# Editing a minibinder against the ascorbate-specific PTS system EIIA component

The target was the EIIA component of the bacterial ascorbate-specific PTS system.

Target sequence: MLLTQMLDAGHVNFKERCADWQSAIRAGCEPLVASGAVDAAYADEIIASIEQYGPYIVIAPDIAMPHAQGNTTNVHQTAVSFMKVHKAVAFAADDRNKDARLFFTLASQNHEQHLENMSMLATMLDNEALIAELLTAQNNDDLRSIAAKFGI

Starting minibinder: RKYSKIFLRAFSLAVFYFKQDGVDVNDDRYKKILKKMAKKRLGDDFDEEEYEELLEKAAKGDTFKEIEKALQ

The predicted pose of the binder on its target:
Amino acid sequence: MLLTQMLDAGHVNFKERCADWQSAIRAGCEPLVASGAVDAAYADEIIASIEQYGPYIVIAPDIAMPHAQGNTTNVHQTAVSFMKVHKAVAFAADDRNKDARLFFTLASQNHEQHLENMSMLATMLDNEALIAELLTAQNNDDLRSIAAKFGI
Amino acid sequence: RKYSKIFLRAFSLAVFYFKQDGVDVNDDRYKKILKKMAKKRLGDDFDEEEYEELLEKAAKGDTFKEIEKALQ
Repeated sequence: MLLTQMLDAGHVNFKERCADWQSAIRAGCEPLVASGAVDAAYADEIIASIEQYGPYIVIAPDIAMPHAQGNTTNVHQTAVSFMKVHKAVAFAADDRNKDARLFFTLASQNHEQHLENMSMLATMLDNEALIAELLTAQNNDDLRSIAAKFGI
Repeated sequence: RKYSKIFLRAFSLAVFYFKQDGVDVNDDRYKKILKKMAKKRLGDDFDEEEYEELLEKAAKGDTFKEIEKALQ
């Protein structure tokens, strides 16, 4: 249901490439800004956190879960947004395990909702067959087919 | 191991998230939410003693790298 929810909310986008990881973080926030779920400055908070602590949001090869740290005034609706970037985005120049093509941006109004979404994403993303199909997706129709196939 | 690599990294992120916000490590709500995450992931394979060991290891780290390393 999570992927279906993102599709229904318009919280998905596709990019051929991004100039750098900062641009990828901003691009991943675009659907959330457009829907009013977050302010434009939310991406700045995420970028600042990654600059401070390193690319901790890359949880597995190809998979990033961008989110801001702590409480923020830039989130108006708890939401998750999915972005697929065709060309892998490098978060560390010397570590290809920190490259990402699948971006799940989390915006949360409180700690409980944040953890609920993190838990659902971790369970969903532990499915290697699903990840393989997400990596081949080209458009929203592909994502709809994937969502139906995996019951998400 | 019962916990997948993706789960352990997501759990590490969750612990780091609470620590950066200054949440009291003795807060029952904090503990309950983290435990729910592990129970949901493991279902019938959930073991109380194993979970308490996981949480104890994660709670000792102050940075994400420390937490992640503790759970390897």

All structures and outcomes described here were predicted by computation rather than measured.

## 1. Gln20Val

The binder's Gln20, in helix 1, hydrogen-bonded to target Tyr53 and lay against both Tyr53 and Gln69. Computed against the template (the best design so far, here the starting one), Gln20Val was flat for binding. Valine kept both neighbours but could not form the hydrogen bond, which therefore seemed dispensable. The template stayed.

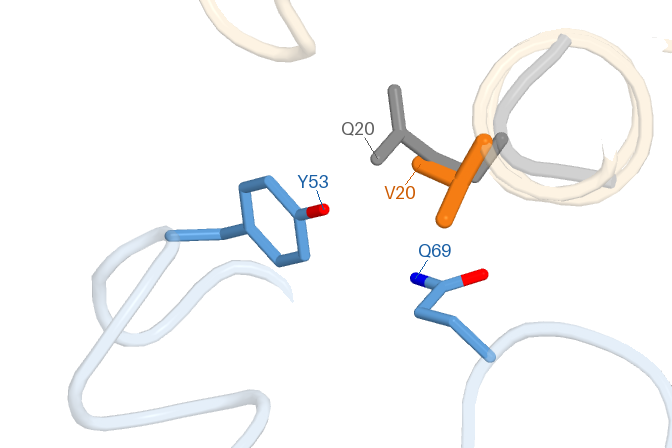
Gln20Val beside target Tyr53 and Gln69, with the old side chain gray, the new one orange and target residues blue. Only one of the repeated predictions is pictured each time, with dashes for its possible hydrogen bonds; the description keeps to bonds found in a majority of the models.

## 2. Ile6Val, Arg9His and Lys40Gln

In helix 1, Ile6 touched target Ala60, Ala122 and Asp126, while Arg9 leaned on target Ile59 and hydrogen-bonded to its backbone. Lys40, in helix 2, grazed target Glu116, Ser119 and Met120.

In the presence of these edits, predicted binding appeared greatly diminished. Val6 retained only Ala122, His9 moved its hydrogen bond to the target's Tyr56 backbone, and Gln40 merely brushed Ser119. The binder's Leu13, Phe16 and Tyr17 also lost contacts. Shorter side chains may have unsettled helix 1, though no single edit could be blamed.

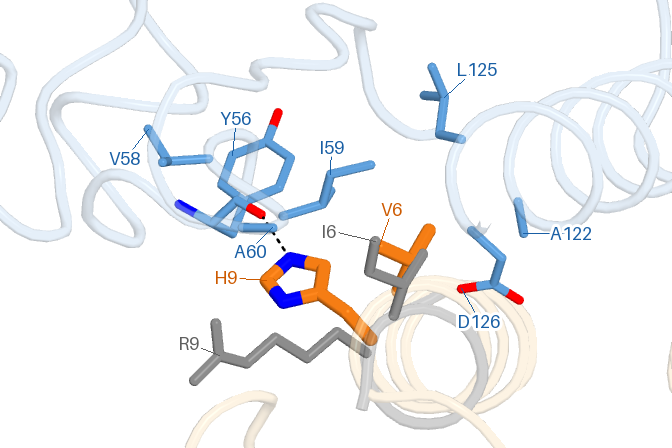
Ile6Val and Arg9His near target Tyr56, Ile59, Ala60, Ala122 and Asp126.

## 3. Tyr17His

Tyr17, in helix 1, rested against target Gln69, His111 and His114. My read on Tyr17His was a probable loss in predicted affinity. Histidine hydrogen-bonded to target His67 and touched Tyr56 and Gln69, but left His111 and His114. The binder's Leu13 and Phe16 lost contacts too. The new bond apparently could not replace the larger ring's reach.

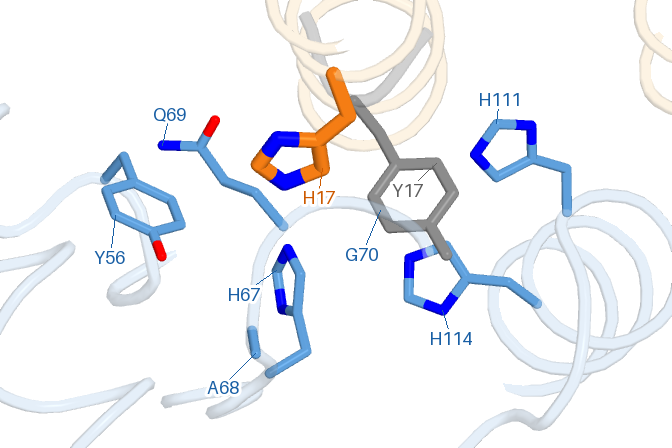
Tyr17His among target Tyr56, His67, Gln69, His111 and His114.

## 4. Tyr17Val

This mutant put a small, branched side chain where the tyrosine met target Gln69, His111 and His114. Judged against the template, its modelled hold was looser. Valine only skimmed target His67, Gln69 and His114, probably leaving the site underfilled, although the binder's Asp21 gained a hydrogen bond to the target's Gly70 backbone.

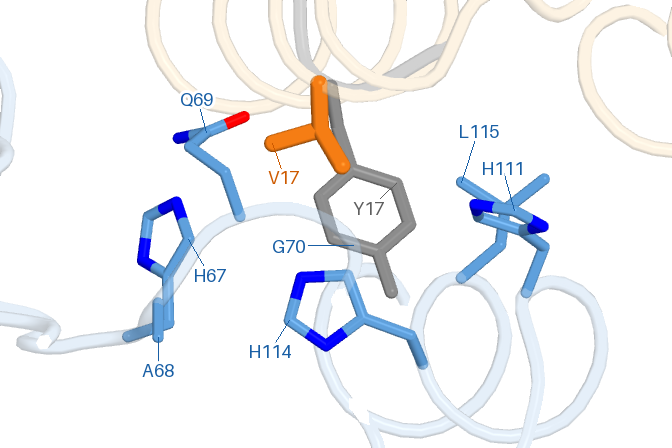
Tyr17Val with target His67, Gln69, His111 and His114.

## 5. Phe16Met

The neighbouring Phe16 lay against target Tyr53, Tyr56 and Gln69. With the template as the baseline, Phe16Met lowered predicted affinity. Methionine found no lasting partner, and the binder's Gln20 lost its hydrogen bond to target Tyr53. A flexible chain was probably a poor substitute for a ring beside these tyrosines when nothing else made up the contact.

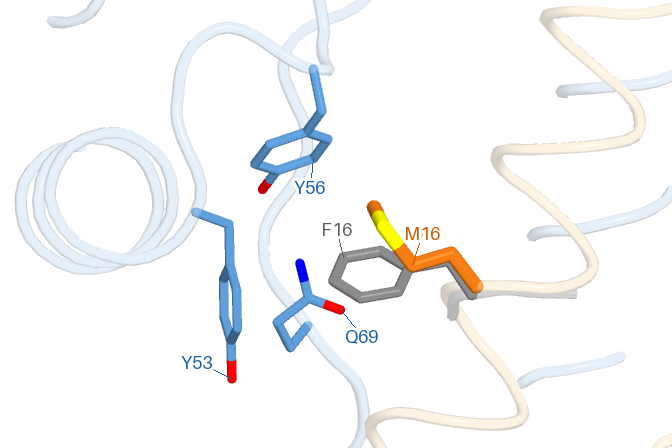
Phe16Met beside target Tyr53, Tyr56 and Gln69.

## 6. Ala14Ile, Tyr17Ala and Val23Tyr

Ala14, in helix 1, touched target Leu115, and Tyr17 met target Gln69, His111 and His114. Val23, in the following loop, grazed target His111. Computed against the template, the combination was strongly negative for binding.

Ile14 reached target Met118 and Ser119, and Tyr23 settled against His111, but Ala17 made only glancing contacts. The binder's Ile33 also left target Glu112. Removing the ring at 17 was a plausible cause, though the other edits may have contributed.

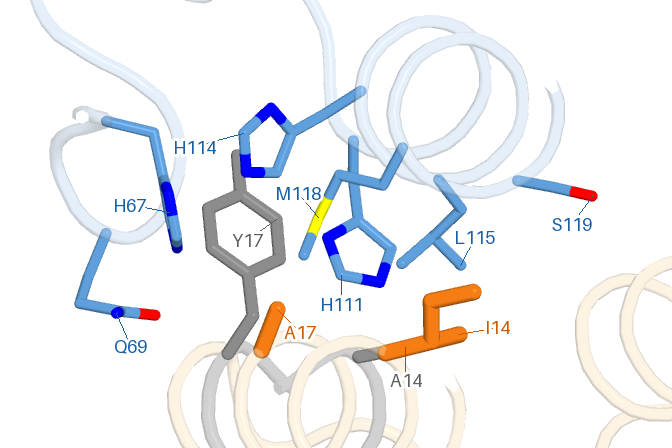
Ala14Ile and Tyr17Ala near target Gln69, His111, His114, Leu115, Met118 and Ser119.

## 7. Gln20Phe

Here an aromatic ring replaced the glutamine that hydrogen-bonded to target Tyr53 and touched Gln69. In its presence, predicted binding appeared sharply diminished. Phenylalanine kept both neighbours without the hydrogen bond, and the binder's Arg41 gained contact with target Asp126. Valine had lost the same bond harmlessly, so the contacts did not explain the drop.

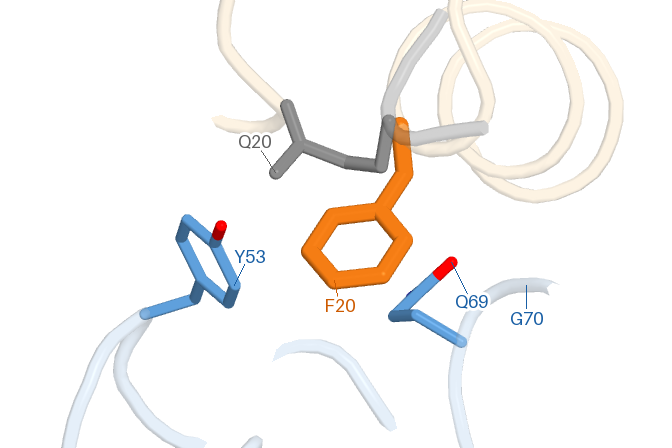
Gln20Phe with target Tyr53, Gln69 and Gly70.

## 8. Ala10Met

Ala10, in helix 1, made faint contact with target Met118 and Ala122. I read Ala10Met as probably making no real difference to predicted affinity. Methionine nestled among target Ile59, Met65, Met118 and Ala122, while the binder's Leu13 lost Met118. The gain may have been offset by that loss, and the edit was not kept.

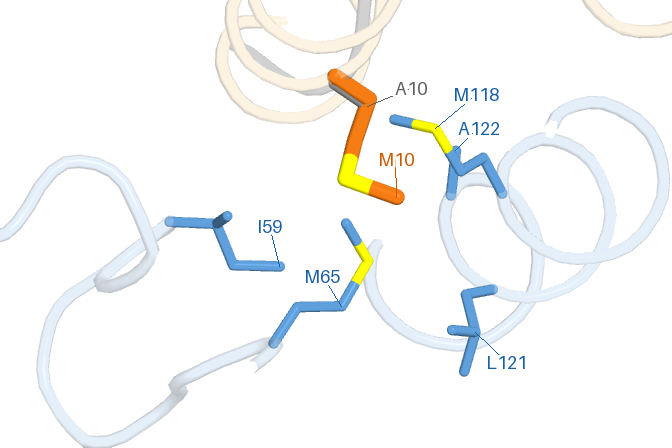
Ala10Met among target Ile59, Met65, Met118 and Ala122.

## 9. Phe18Gln

Phe18, in helix 1, lay against target His111 and Leu115. Judged against the template, the Phe18Gln mutant's modelled hold was far looser. Glutamine touched the same residues, and the binder's Tyr17, Val23 and Tyr30 even gained contacts. The likely problem was chemical: an amide beside leucine gives up favourable interactions with water and gets little in return.

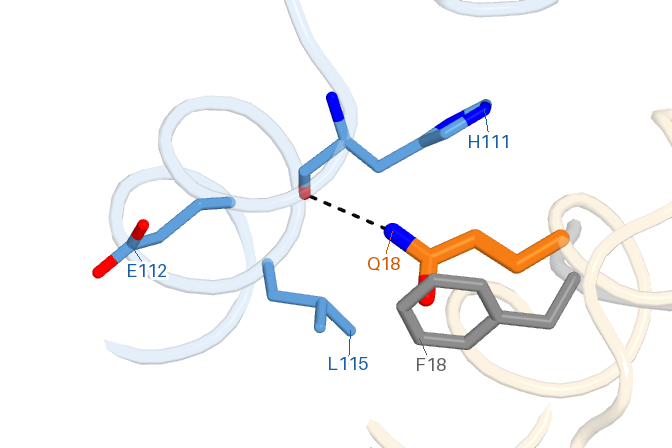
Phe18Gln near target His111, Glu112 and Leu115.

## 10. Phe16Leu, Tyr17Ser and Phe18Tyr

These consecutive aromatics covered target Tyr53, Tyr56 and Gln69 (Phe16), Gln69, His111 and His114 (Tyr17), and His111 and Leu115 (Phe18). With the template as the baseline, the edits lowered predicted affinity. Tyr18 preserved its position's contacts, but Leu16 and Ser17 only skimmed the target. Lost ring surface was a reasonable explanation, though the effects could not be separated.

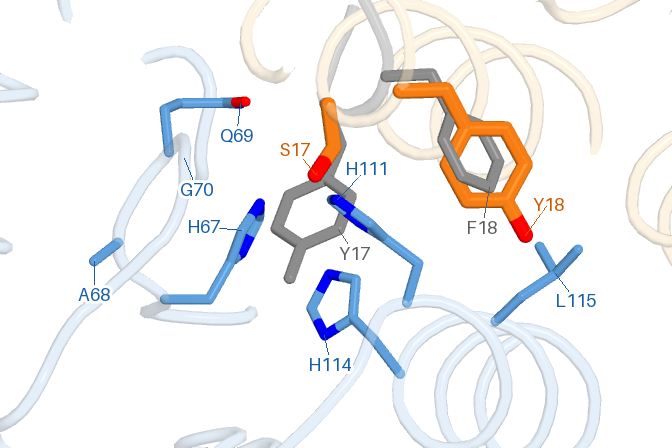
Tyr17Ser and Phe18Tyr with target Gln69, Gly70, His111, His114 and Leu115.

## 11. Val23Leu

Val23, in the loop after helix 1, lay just within reach of target His111. Computed against the template, Val23Leu was positive for binding. Leucine sat properly against His111, which the binder's Asp21 no longer leaned on, and the binder's Lys40 gained a salt bridge to target Glu116. The longer nonpolar chain probably covered the histidine better. This mutant became the template.

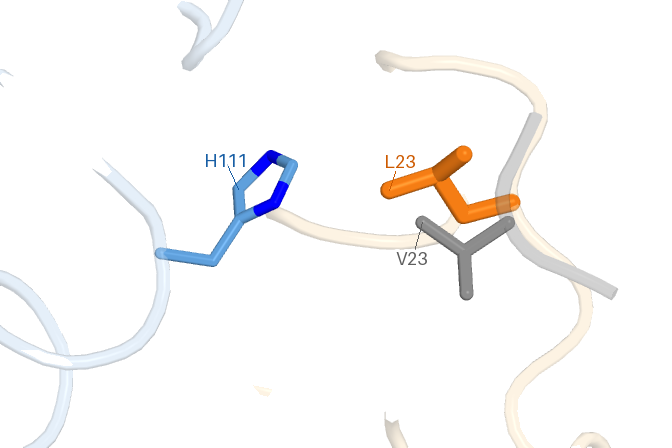
Val23Leu beside target His111.

## 12. Ile67Ser

The binder's Ile67, in helix 4, had no persistent contact with the target. In the presence of Ile67Ser, predicted binding appeared greatly diminished. Serine made no lasting contact either, while the binder's Arg9 switched its backbone hydrogen bond from target Ile59 to Val58. The contacts offered little explanation; isoleucine may have supported the binder's own fold.

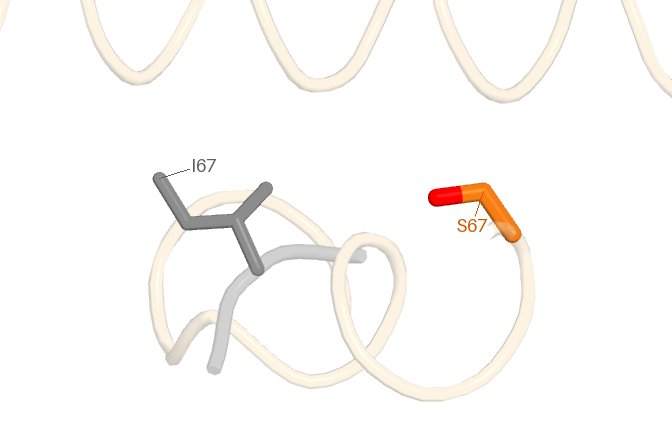
Ile67Ser, with the old binder laid onto the new pose and no target residue close enough to draw.

## 13. Ile6Leu, Phe18Ile and Lys31Glu

In the template, Ile6 touched target Ala60, Ala122, Leu125 and Asp126, and Phe18 met target His111 and Leu115. Lys31, in helix 2, had no regular partner on the target. My read on these edits was a probable gain in predicted affinity.

Leu6 traded Ala122 for Ile59, Ile18 kept only Leu115, and Glu31 remained unengaged. The binder's Arg9, Tyr17 and Arg29 gained interactions with target Val58, Gln69 and Glu112, respectively. Its Ala14 and Leu34 left target Leu115, and Lys40 lost its salt bridge. Reshaped but still nonpolar side chains may have seated helix 1 better. No edit was isolated, and all three entered the template.

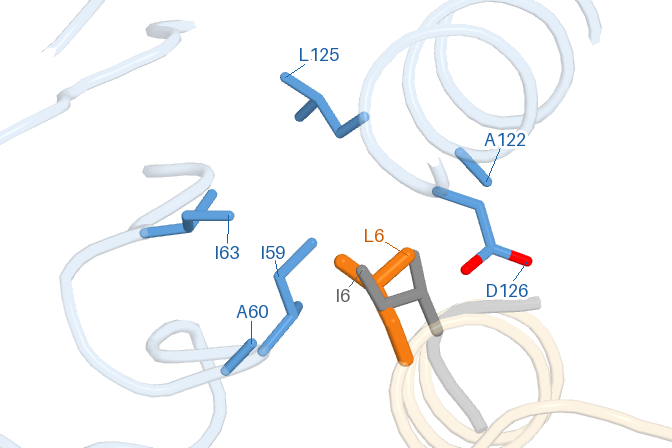
Ile6Leu among target Ile59, Ala60, Ala122, Leu125 and Asp126.

## 14. Ser4Pro, Phe16Tyr and Arg41Glu

Ser4, in the opening loop, hydrogen-bonded to target Asp126, with which Arg41 of helix 2 formed a salt bridge. Phe16 touched target Tyr53 and Tyr56. Judged against the template, this mutant's modelled hold was much looser.

Pro4 lost the hydrogen bond, Glu41 put a negative charge beside Asp126, and Tyr16 only grazed Tyr53. The binder's Tyr17 also lost its backbone bond to target Gln69. Charge repulsion was a likely contributor, though it was not tested alone.

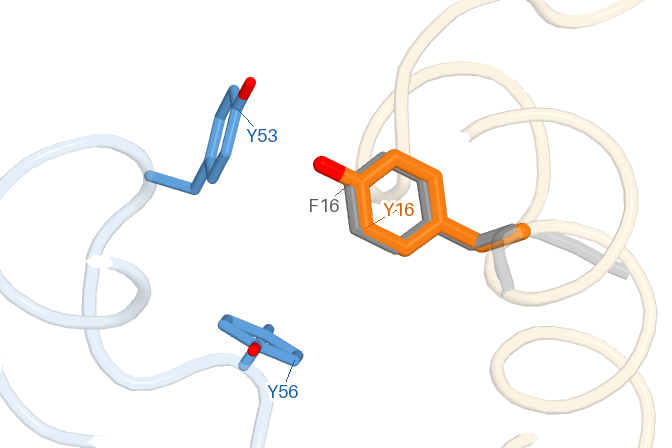
Phe16Tyr beside target Tyr53 and Tyr56.

## 15. Tyr17Gln

Tyr17 now touched target Gln69, Gly70, His111 and His114, with its backbone hydrogen-bonded to Gln69. With the template as the baseline, Tyr17Gln lowered predicted affinity. Glutamine hydrogen-bonded to target His67 and His114 but left Gly70 and His111, and the binder's Phe16 lost target Tyr56. Again, new polar bonds seemed unable to replace a broad ring.

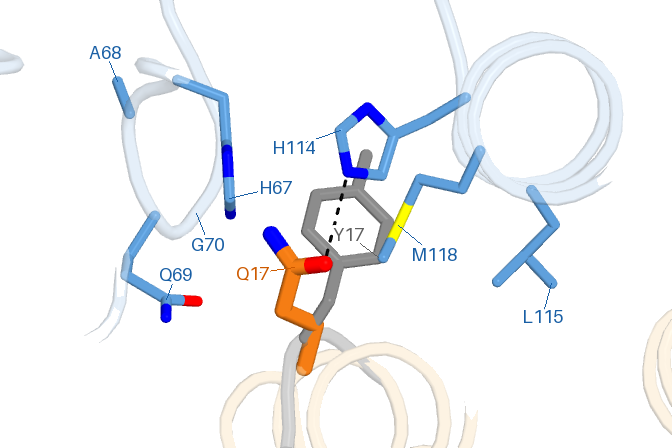
Tyr17Gln with target His67, Gln69, Gly70 and His114.

## 16. Phe16Ser, Gln20Tyr and Asp21Ala

Along helix 1, Phe16 met target Tyr53 and Tyr56, Gln20 bonded to Tyr53 and touched Gln69, and Asp21 hydrogen-bonded to target His111 and the Gly70 backbone. Computed against the template, the combination was flat for binding.

Ser16 lost touch with the target, Tyr20 lay against Tyr53 and Gln69, and Ala21 just brushed His111. The binder's Leu13 and Tyr17 also lost interactions. The ring at 20 may have stood in for the one removed at 16, or shedding Asp21's charge may have offset the losses. The template stayed.

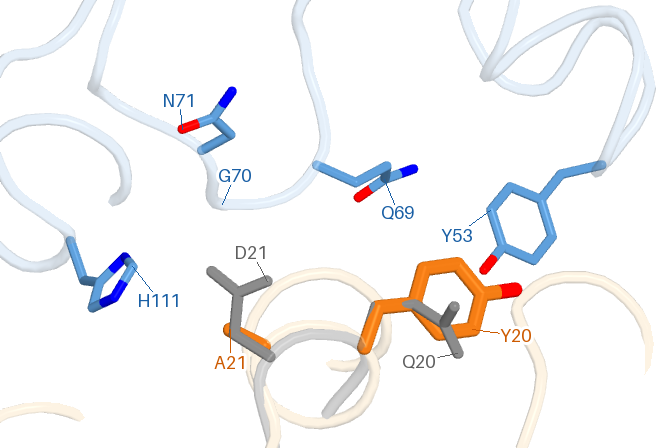
Gln20Tyr and Asp21Ala near target Tyr53, Gln69, Gly70 and His111.

## 17. Asp21Asn

This edit removed the charge but kept the size of Asp21, the hydrogen-bond partner of target Gly70 and His111. In its presence, predicted binding appeared enhanced. Asparagine rested against His111 without either bond, and the binder's Tyr17 lost its backbone bond to target Gln69. Hydrogen bonds thus did not explain the gain; a neutral amide may have been easier to shield from water than a carboxylate. This mutant became the template.

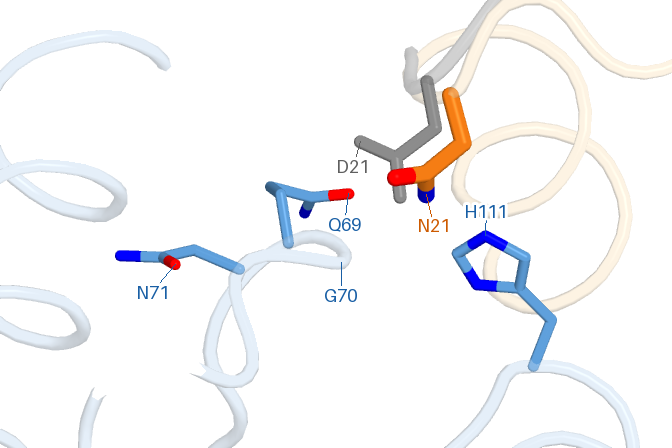
Asp21Asn with target Gln69, Gly70, Asn71 and His111.

## 18. Met37Phe, Phe46Met and Ile67Ser

Met37, in helix 2, touched target Ser119. Neither Phe46, in a loop, nor Ile67 regularly met the target. I read the combination as a probable loss in predicted affinity.

Phe37 spread over target Met118, Ser119 and Ala122, Met46 stayed unengaged, and Ser67 brushed target Tyr53, Gly54 and Pro55. The binder's Glu66 gained a salt bridge to target Lys98, but its Leu13, Phe16 and Gln20 lost some contacts. Ile67Ser, unfavourable alone earlier, was a plausible cause.

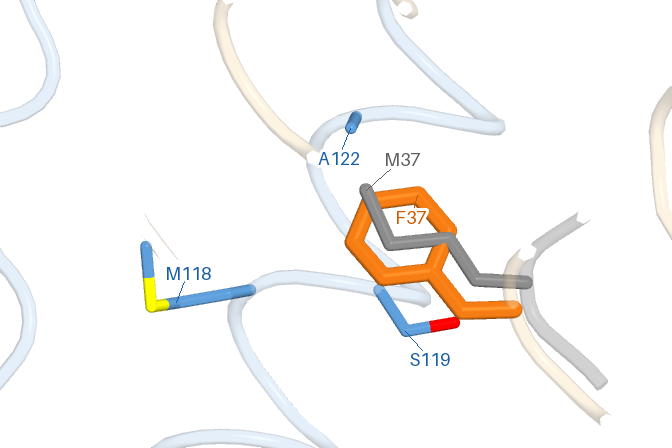
Met37Phe, within the combined mutant, beside target Met118, Ser119 and Ala122.

## 19. Met37Phe

This mutant changed only Met37, the neighbour of target Ser119. Judged against the template, its modelled hold was neither firmer nor looser. Phenylalanine added contact with target Ala122, while the binder's Lys36 lost its salt bridge to target Glu116, perhaps an even trade. The edit was not kept, and the result pointed to Phe46Met or Ile67Ser as the source of the previous loss.

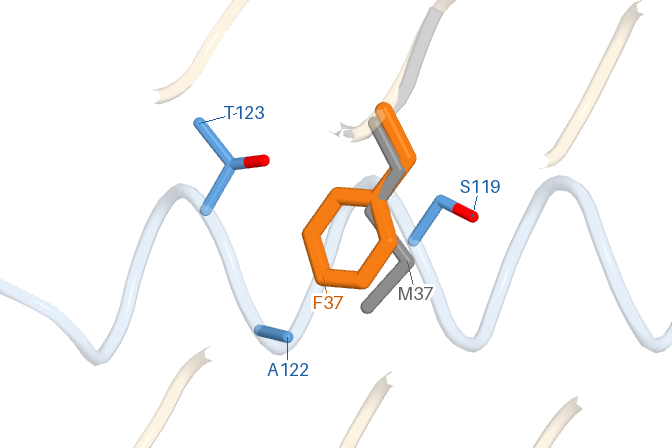
Met37Phe with target Ser119, Ala122 and Thr123.

## The resulting design

The best design was mutant 17, carrying Ile6Leu, Phe18Ile, Asp21Asn, Val23Leu and Lys31Glu. It was predicted to bind far better than the starting design, with a confidently modelled interface.

Final sequence: RKYSKLFLRAFSLAVFYIKQNGLDVNDDRYEKILKKMAKKRLGDDFDEEEYEELLEKAAKGDTFKEIEKALQ

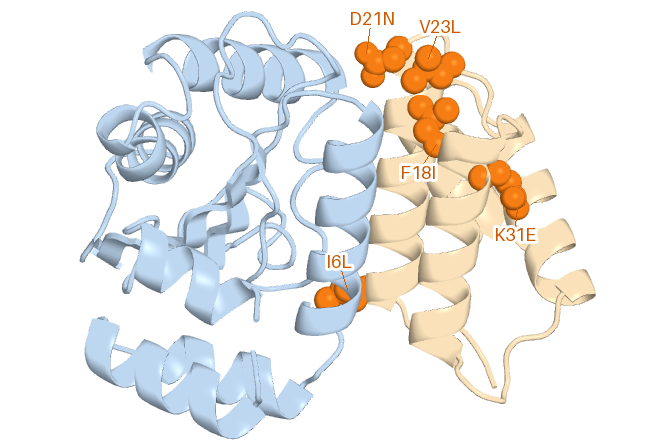
The final complex, with the target pale blue, the binder pale orange and side chains that differ from the start as orange spheres.

## What the predictions favored

Helix 1 carried most of the interface. The predictions favored nonpolar side chains at binder positions 6 and 18, with leucine against target Ile59, Ala60 and Leu125, and isoleucine against target Leu115. The binder's Leu13 and Arg9, never varied alone, also met target Ile59.

Tyrosine was preferred at position 17, spanning target Gln69, His111 and His114; every mutant that replaced it fared worse. Phenylalanine suited position 16 beside target Tyr53 and Tyr56, and its loss was tolerated only alongside Gln20Tyr and Asp21Ala. The clearest single-edit gains in predicted binding came at target His111, from neutral asparagine at 21 and leucine at 23.

The acidic target residues had complementary partners in the best design: binder Lys36 for Glu116, and Ser4 and Arg41 for Asp126. The predictions argued against glutamine at 18, phenylalanine at 20, serine at 67 and, less directly, a negative charge near target Asp126. Extra bulk at 10 or 37 added contacts without a predicted benefit.